Recognition of a MaoC-like domain by an antibody Fv

The surface that this antibody Fv covered on a bacterial MaoC-like domain-containing protein was made of neighbouring strands and the loops beside them. It combined arginine and lysine side chains with glutamines, threonines and a few aliphatic residues. All structures and binding effects described here were computed rather than measured, and the predictions may be mistaken.

Target sequence: MTDAAIVGRQYQCVVVDDLKRTQIVQYAGASGDYNPLHTDERYAVEVAKSPSVFAHGMLTAGMTAHGLRTLFGAAPVLRFGGRFLDKVWPGDSLTLTATVAGTQDQGDRHVVTLDLVTTNQRGRAVYKGSADLVLDPPTS

Starting Fv: VH: EVQLVQSGAEVKKPGASVKVSCKASGYNFEVYMMHWVRQAPGQGLEWIGGIIVASGNAIYRRKFQGRVTMTADTSTSTVYMELSSLRSEDTAVYYCARSEDYSLDYWGQGTLVTVSS VL: DVQVTQSPSSLSASVGDRVTITCRSSQSLTTNYGINALSWYLHKPGKAPQLLIYEASNRASGVPDRFSGSGSGTDFTLTISSLQPEDFATYYCMQAKGRTLTFGQGTKVEIK

The predicted pose of the binder on its target:
């Protein structure tokens, strides 16, 4: 946990290292999303002409959101969302970069807006989003 | 069609700075990391650094740390590289290149920077 | 720091010759799913470098079949099966494992 008062400051964490097909299967079960693009290798390759199965977009979003917990602990998340830019494959390692876009006081709370970018091991952006967190005010 | 179009040649004096631009088109600019590579006369290719254009996060070769700044403007799909405190050995052709599959698949046409007194 | 070393630094060859260039890395370039983070480039004076081979063995789009790449881990080879007049150029390998990129010193292929 670090103070996050300065616009433009960046925070980074790894949100998954070497994504496993079994993690995708676990997410399919938890979410109820059994789309064969994510769960059936033969369908993904032979019918859809994809190199392999790939992660659900919402799994990528969920790993990104979990990265906020890694960076900022139990800080309340008032808003989180974004859009999917590219597919995430088995074997990928993902890194969240959170950039302070703005701060404001809302009564007795210090709200920090973060721009979120999740990239893979090749520097490709797979997710871009935004979040509002309640953080401690800057010490000065 | 993927294109990377760089700004024109520059002549600079030692101690000055140079800022080279690289305008991208024909692909989703924010998905791909952009790199800068140079070749001085009689030398091989030398990686300078790279930028994740969506976040502005840049990584520089240690040799250039402190003299180079890479930035991106997503509204114009343009990456910039600024090299300061120029020396005669910085005379080179500077290339931008798009990163794909652990490789640099598309390259700009190159920008000659000449540093002379 | 990952170092890559090409061999030879230069060579002379005739049209039709088989040419082999090697690239050796100080560390394994193999990723956790068996992808080799090494690529090969062709560079001629006055032109931008051109990607020939990515992930050690895959030809880039539009690259002729006479170019092939092989190897894994620390030892990699670019082969030109029958050298053509347009192939006289300088060739570079590049490692991309981790956060930094490193080019080999280059191999100049000249007409004999």

Binder residues carry the prefix H: or L: for the heavy or light chain, and residues without a prefix belong to the target. Numbering is sequential along each chain and follows no antibody scheme. Each variant was made from the current lead, initially the starting Fv, and compared with it.

After H:Glu30→Gln + H:Val31→Trp, the binder was predicted to hold the target far more loosely. In CDR-H1, H:Glu30 had formed salt bridges with Arg83 and Lys128, while H:Val31 lay against Arg124 and shared a backbone hydrogen bond with Ala125. The variant could not be placed reliably on the target, and either the lost charge or the bulky indole may have been responsible.

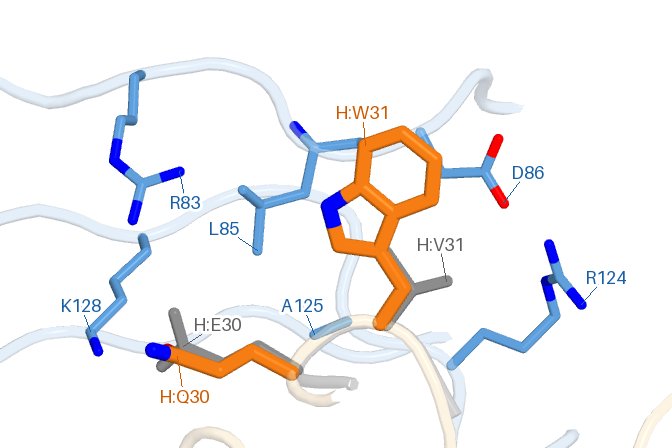
H:Glu30→Gln + H:Val31→Trp overlaid on the starting pose, with old side chains gray, new ones orange, and target residues including Arg83, Arg124 and Lys128 blue. Dashes in these pictures mark polar contacts in a single prediction; the description keeps to bonds found in a majority of the models.

Variant H:Glu30→Trp + H:Ser99→Tyr + L:Asn32→Tyr was predicted to be strongly affinity-lowering. It removed the same carboxylate and added rings where H:Ser99 had only grazed Arg122 and L:Asn32 had lacked a steady partner. No dependable complex emerged to show where the rings went.

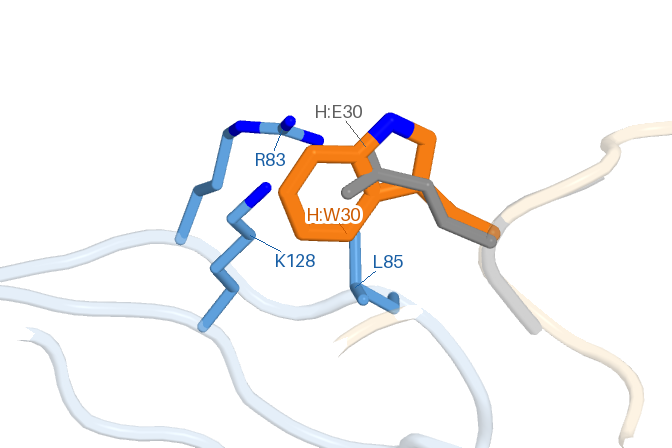
H:Glu30→Trp overlaid on the starting pose near Arg83, Leu85 and Lys128.

Provided H:Tyr32→Glu + H:Ser99→Trp + H:Tyr102→Arg was present, the binder's hold was expected to loosen greatly. H:Tyr32 had rested on Arg124 and H:Tyr102 on Arg122, pairings that suit the flat guanidinium group. The new geometry was uncertain, but losing both tyrosines and bringing a positive charge toward Arg122 were plausible costs.

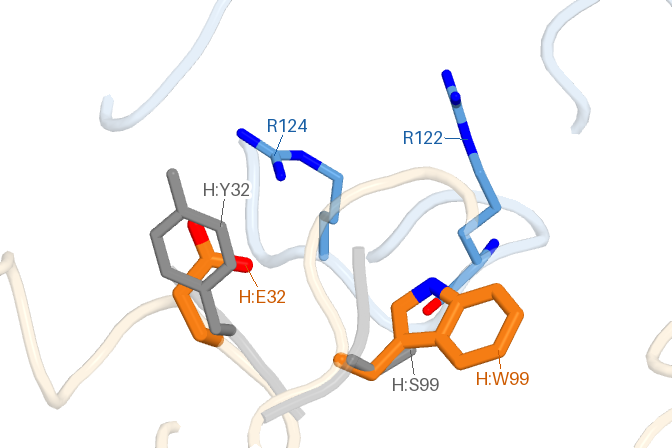
H:Tyr32→Glu + H:Ser99→Trp overlaid on the starting pose near Arg122 and Arg124.

With H:Val31→Glu + H:Tyr102→Arg + L:Glu55→Asp, the computed affinity fell steeply, and no convincing binding mode remained. L:Glu55 had made no lasting contact, so suspicion fell on the heavy-chain replacements, both of which put a charged group where a neutral side chain had leaned on a target arginine.

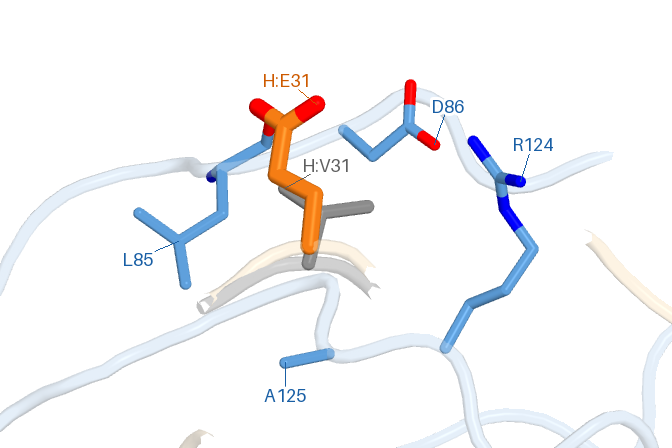
H:Val31→Glu overlaid on the starting pose near Leu85, Asp86, Arg124 and Ala125.

In models of the complex, the H:Val31→Ile + H:Asn57→Val variant bound far more favorably, and it became the current lead. H:Ile31 kept the contact with Arg124 and the backbone bond to Ala125 and, being one carbon larger, also reached Leu85. In CDR-H2, H:Val57 only brushed Gln10, Gln12 and Thr97, as the asparagine had. The added hydrophobic contact offered an explanation, although neither replacement was tested alone.

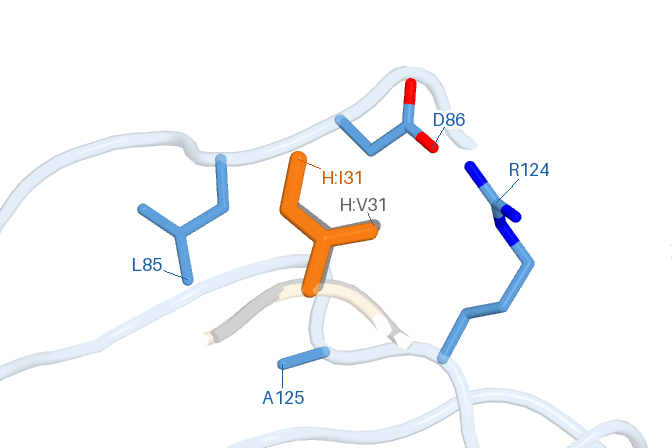
H:Val31→Ile with Leu85, Asp86, Arg124 and Ala125.

What H:Tyr102→Phe did to predicted binding was weaken it. The ring still lay on Arg122, but elsewhere L:Tyr33 lost its contact with Asp18. The hydroxyl may therefore have helped indirectly, by positioning the neighbouring loops.

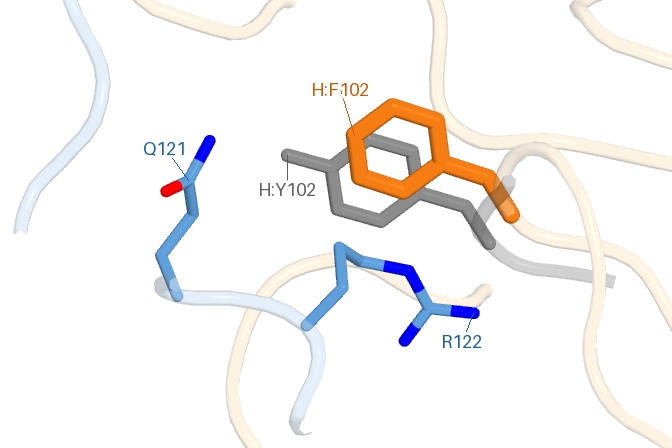
H:Tyr102→Phe beside Gln121 and Arg122.

After H:Asp101→Pro, the modelled binder held the target more tightly, and this variant became the current lead. In place of a salt bridge to Arg122, the CDR-H3 proline lay against that residue and hydrogen-bonded to it through its backbone. The backbones of L:Lys97 and L:Gly98 also gained bonds to Arg122. Enclosing the arginine was apparently worth more than a charge at this position.

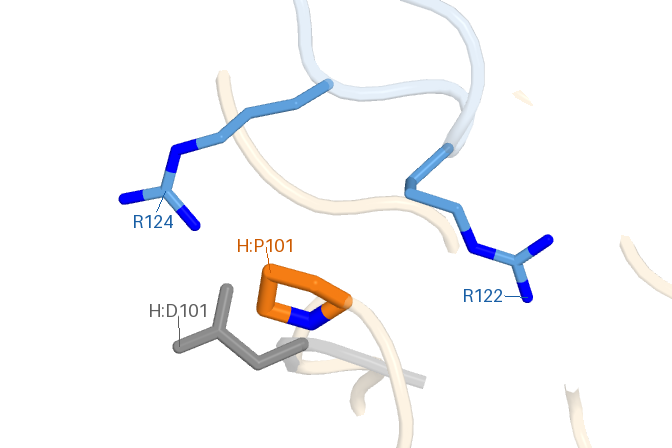
H:Asp101→Pro beside Arg122 and Arg124.

Variant H:Glu30→Thr + H:Ile31→Val + H:Ile52→Val was computed to be strongly affinity-lowering and had no well-defined placement. It gave up the acid facing Arg83 and Lys128, the isoleucine that reached Leu85, and part of the side chain covering Thr119 and Gly123.

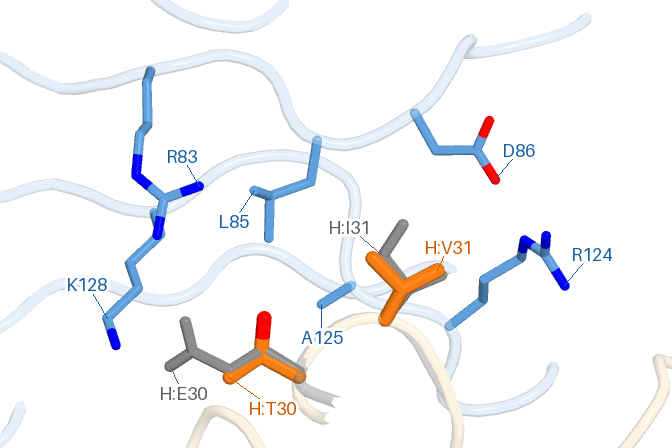
H:Glu30→Thr + H:Ile31→Val overlaid on the earlier pose near Arg83, Leu85, Arg124 and Lys128.

When H:Glu30→Thr alone was present, the binder's hold was expected to loosen greatly. Again the complex could not be modelled with confidence. Threonine is short and neutral, so the likely cause was the loss of the salt bridges to Arg83 and Lys128, which also fitted the variants carrying glutamine or tryptophan here.

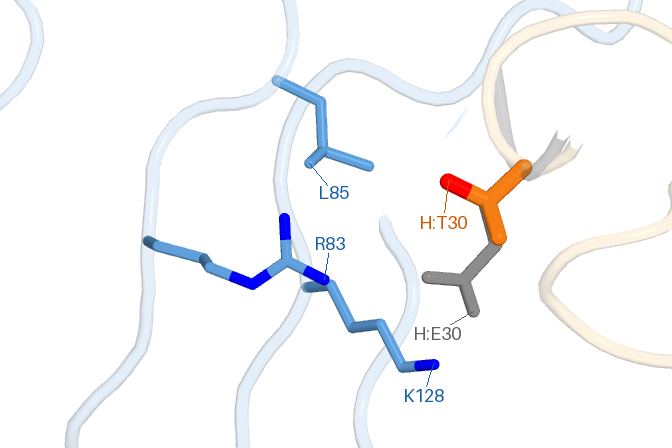
H:Glu30→Thr overlaid on the earlier pose near Arg83, Leu85 and Lys128.

With L:Ala96→Glu, the predicted affinity dropped sharply. The CDR-L3 alanine had bonded to Arg122 through its backbone, whereas the glutamate lay alongside Arg122 and formed a salt bridge. Meanwhile H:Pro101 lost both its packing and its hydrogen bond with that arginine, and L:Lys97 lost its bond too. The new ion pair seemed to displace a better arrangement.

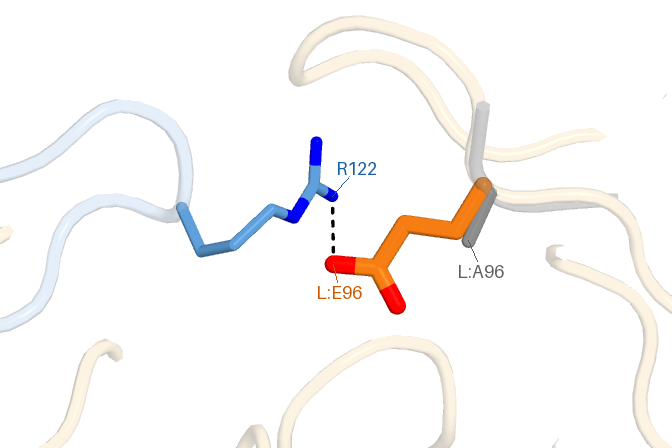
L:Ala96→Glu beside Arg122.

In the computed complex, the H:Val57→Tyr + L:Leu101→Thr variant bound far less favorably than the current lead. Both positions had been marginal to the interface. H:Tyr57 now touched and hydrogen-bonded to Gln12, and L:Thr101 bonded to Arg122, while the L:Lys97 backbone let go of it. These contacts did not explain so large a decline.

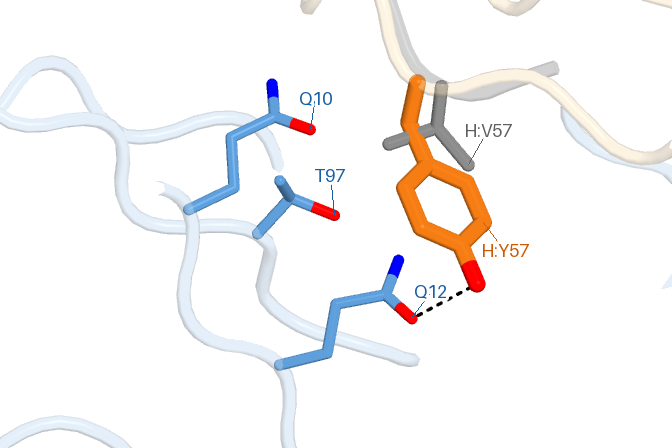
H:Val57→Tyr with Gln10, Gln12 and Thr97.

What H:Ser99→Glu + H:Pro101→Tyr + L:Lys97→Gln did to modelled binding was strengthen it, and all three replacements passed into the current lead. H:Glu99 formed a salt bridge with Arg122 where serine had made no steady contact. H:Tyr101 gave up the proline's backbone bond but spread across Arg122 and Arg124 and hydrogen-bonded to Asn120. L:Gln97 only skimmed Arg122, without the lysine's backbone bond. The new charge pair and broader packing may together have outweighed those losses.

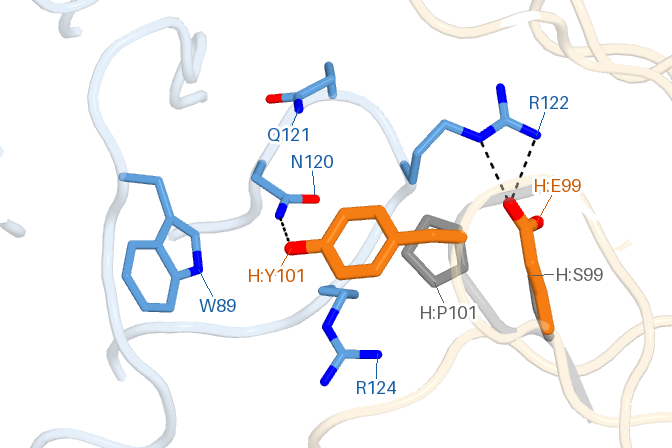
H:Ser99→Glu + H:Pro101→Tyr with Asn120, Arg122 and Arg124.

After H:Tyr32→Gln + H:Glu99→Phe, the binder was predicted to grip far more loosely than the current lead. The ring against Arg124 and the acid paired with Arg122 disappeared together. Their shares of the loss could not be separated, and the variant yielded no trustworthy structure of the complex.

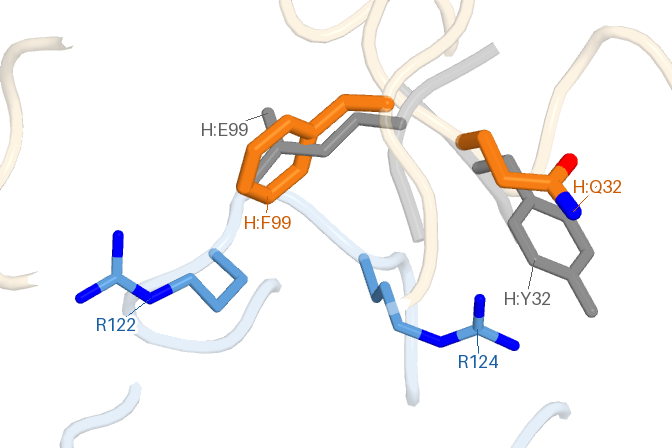
H:Tyr32→Gln + H:Glu99→Phe with Arg122 and Arg124.

Variant H:Ile31→Trp + H:Val57→Gln + H:Glu100→Lys was predicted to be severely affinity-lowering, and its position on the target was unresolved. H:Ile31 had by then been nestling against Leu85 and Asp86, where tryptophan may have been too large, while H:Val57 had stayed peripheral. H:Glu100 had formed a salt bridge with Arg124, which a lysine would tend to repel.

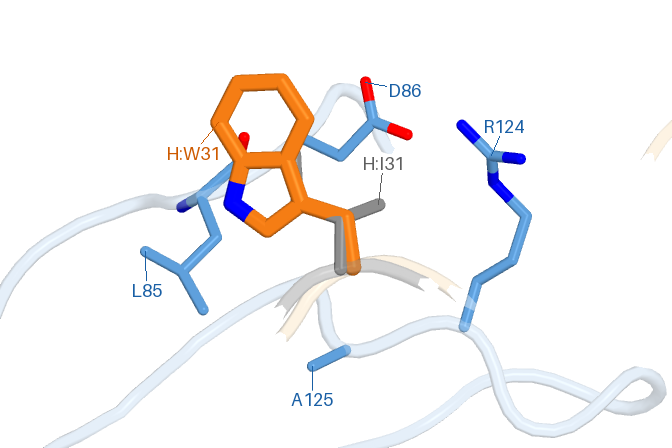
H:Ile31→Trp overlaid on the earlier pose near Leu85, Asp86, Arg124 and Ala125.

With H:Tyr32→Phe present, the binder's hold was expected to stay about the same, and the current lead kept its tyrosine. Either ring lay against Arg124. This suggested that the aromatic face mattered more than the hydroxyl, consistent with the poor showing of the variants that included glutamate or glutamine here.

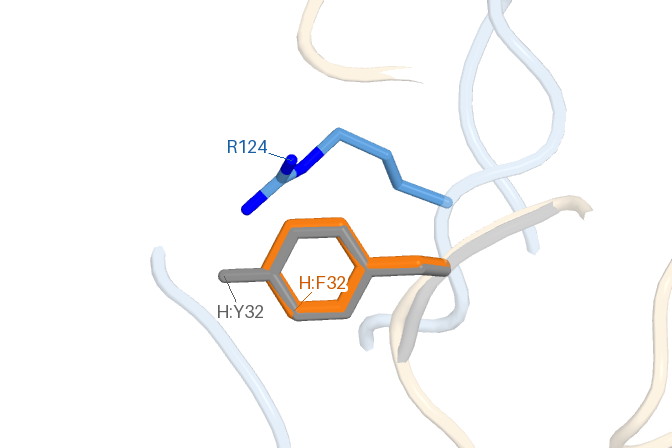
H:Tyr32→Phe beside Arg124.

With H:Asn28→Gly + H:Ile52→Thr + L:Tyr33→Phe, the computed affinity fell. H:Gly28 lost a faint contact with Leu85, and H:Thr52 scarcely reached Thr119 and Gly123, which isoleucine had covered. L:Phe33 touched Gly91 and Gln121 but lacked the tyrosine's hydrogen bond to the Gly91 backbone. A new bond from H:Tyr32 to Arg124 apparently did not compensate.

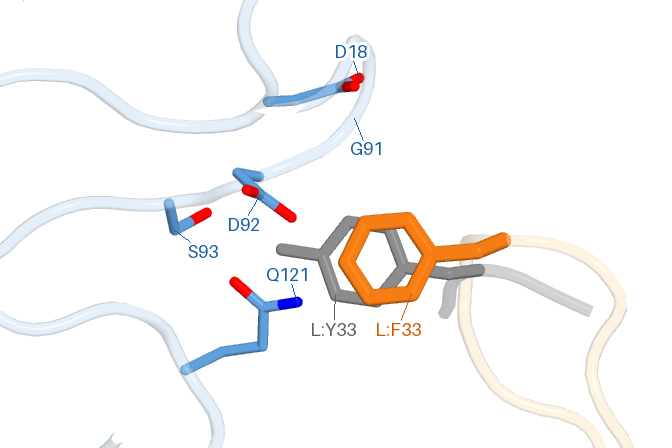
L:Tyr33→Phe with Asp18, Gly91 and Gln121.

In models of the complex, the H:Ser55→Lys variant bound far less favorably. Lysine kept the serine's backbone bond to Gln10 and its contacts with Thr97 and Val117, and added hydrogen bonds to Thr97 and Thr119. It also settled against Thr119, which H:Ile52 ceased to cover. Crowding that neighbour, or confining a positive charge against a basic surface, may have cost more than the new bonds returned.

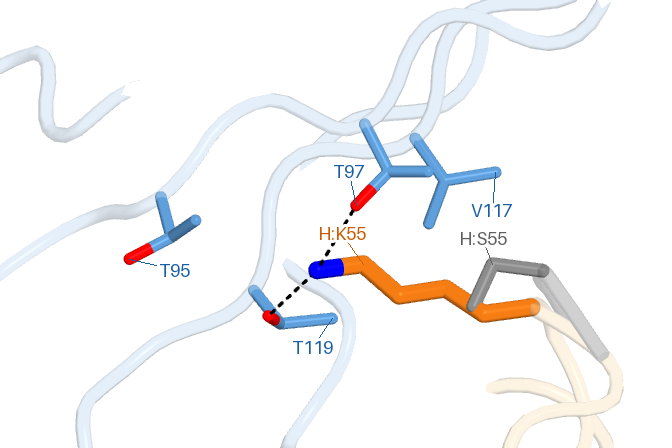
H:Ser55→Lys with Thr95, Thr97, Val117 and Thr119.

The best design overall carried H:Val31→Ile + H:Asn57→Val + H:Ser99→Glu + H:Asp101→Tyr + L:Lys97→Gln. Its interface was modelled with confidence, and it was predicted to bind far better than the starting Fv.

Final Fv: VH: EVQLVQSGAEVKKPGASVKVSCKASGYNFEIYMMHWVRQAPGQGLEWIGGIIVASGVAIYRRKFQGRVTMTADTSTSTVYMELSSLRSEDTAVYYCAREEYYSLDYWGQGTLVTVSS VL: DVQVTQSPSSLSASVGDRVTITCRSSQSLTTNYGINALSWYLHKPGKAPQLLIYEASNRASGVPDRFSGSGSGTDFTLTISSLQPEDFATYYCMQAQGRTLTFGQGTKVEIK

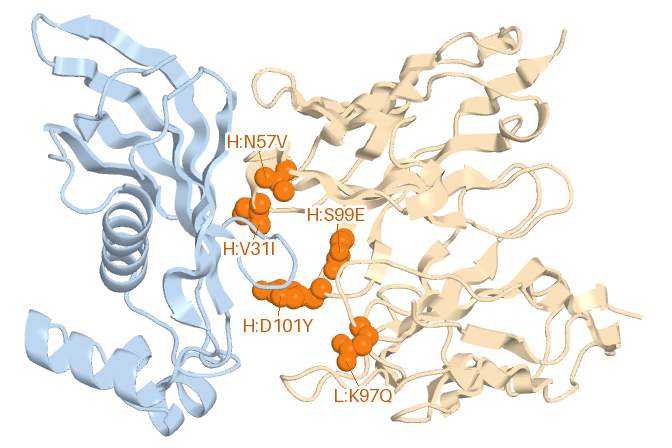
The whole final complex, with the target pale blue, the binder pale orange and the side chains that differ from the start as orange spheres.

The predictions favored a binder that met the target's basic residues with well-placed acids: H:Glu30 at Arg83 and Lys128, H:Glu99 at Arg122 and H:Glu100 at Arg124, although only the first was tested alone. They also favored aromatic rings against Arg122 and Arg124, supplied by H:Tyr101, H:Tyr102 and either H:Tyr32 or H:Phe32. Around these, the preferred design had aliphatic H:Ile31 at Leu85 and H:Ile52 at Thr119, small H:Ala54 and H:Ser55 over Val117, the hydroxyl of L:Tyr33 at Gly91, and the backbones of L:Ala96 and L:Gly98 bonded to Arg122.

The predictions disfavored removing the charge of H:Glu30 or the hydroxyl of H:Tyr102, and putting a long charged side chain in place of H:Ser55 or L:Ala96. Combinations that placed tryptophan at H:31, or a positive charge at H:100 or H:102, also fared poorly. On this surface, a new salt bridge or hydrogen bond had to be weighed against the contacts it displaced.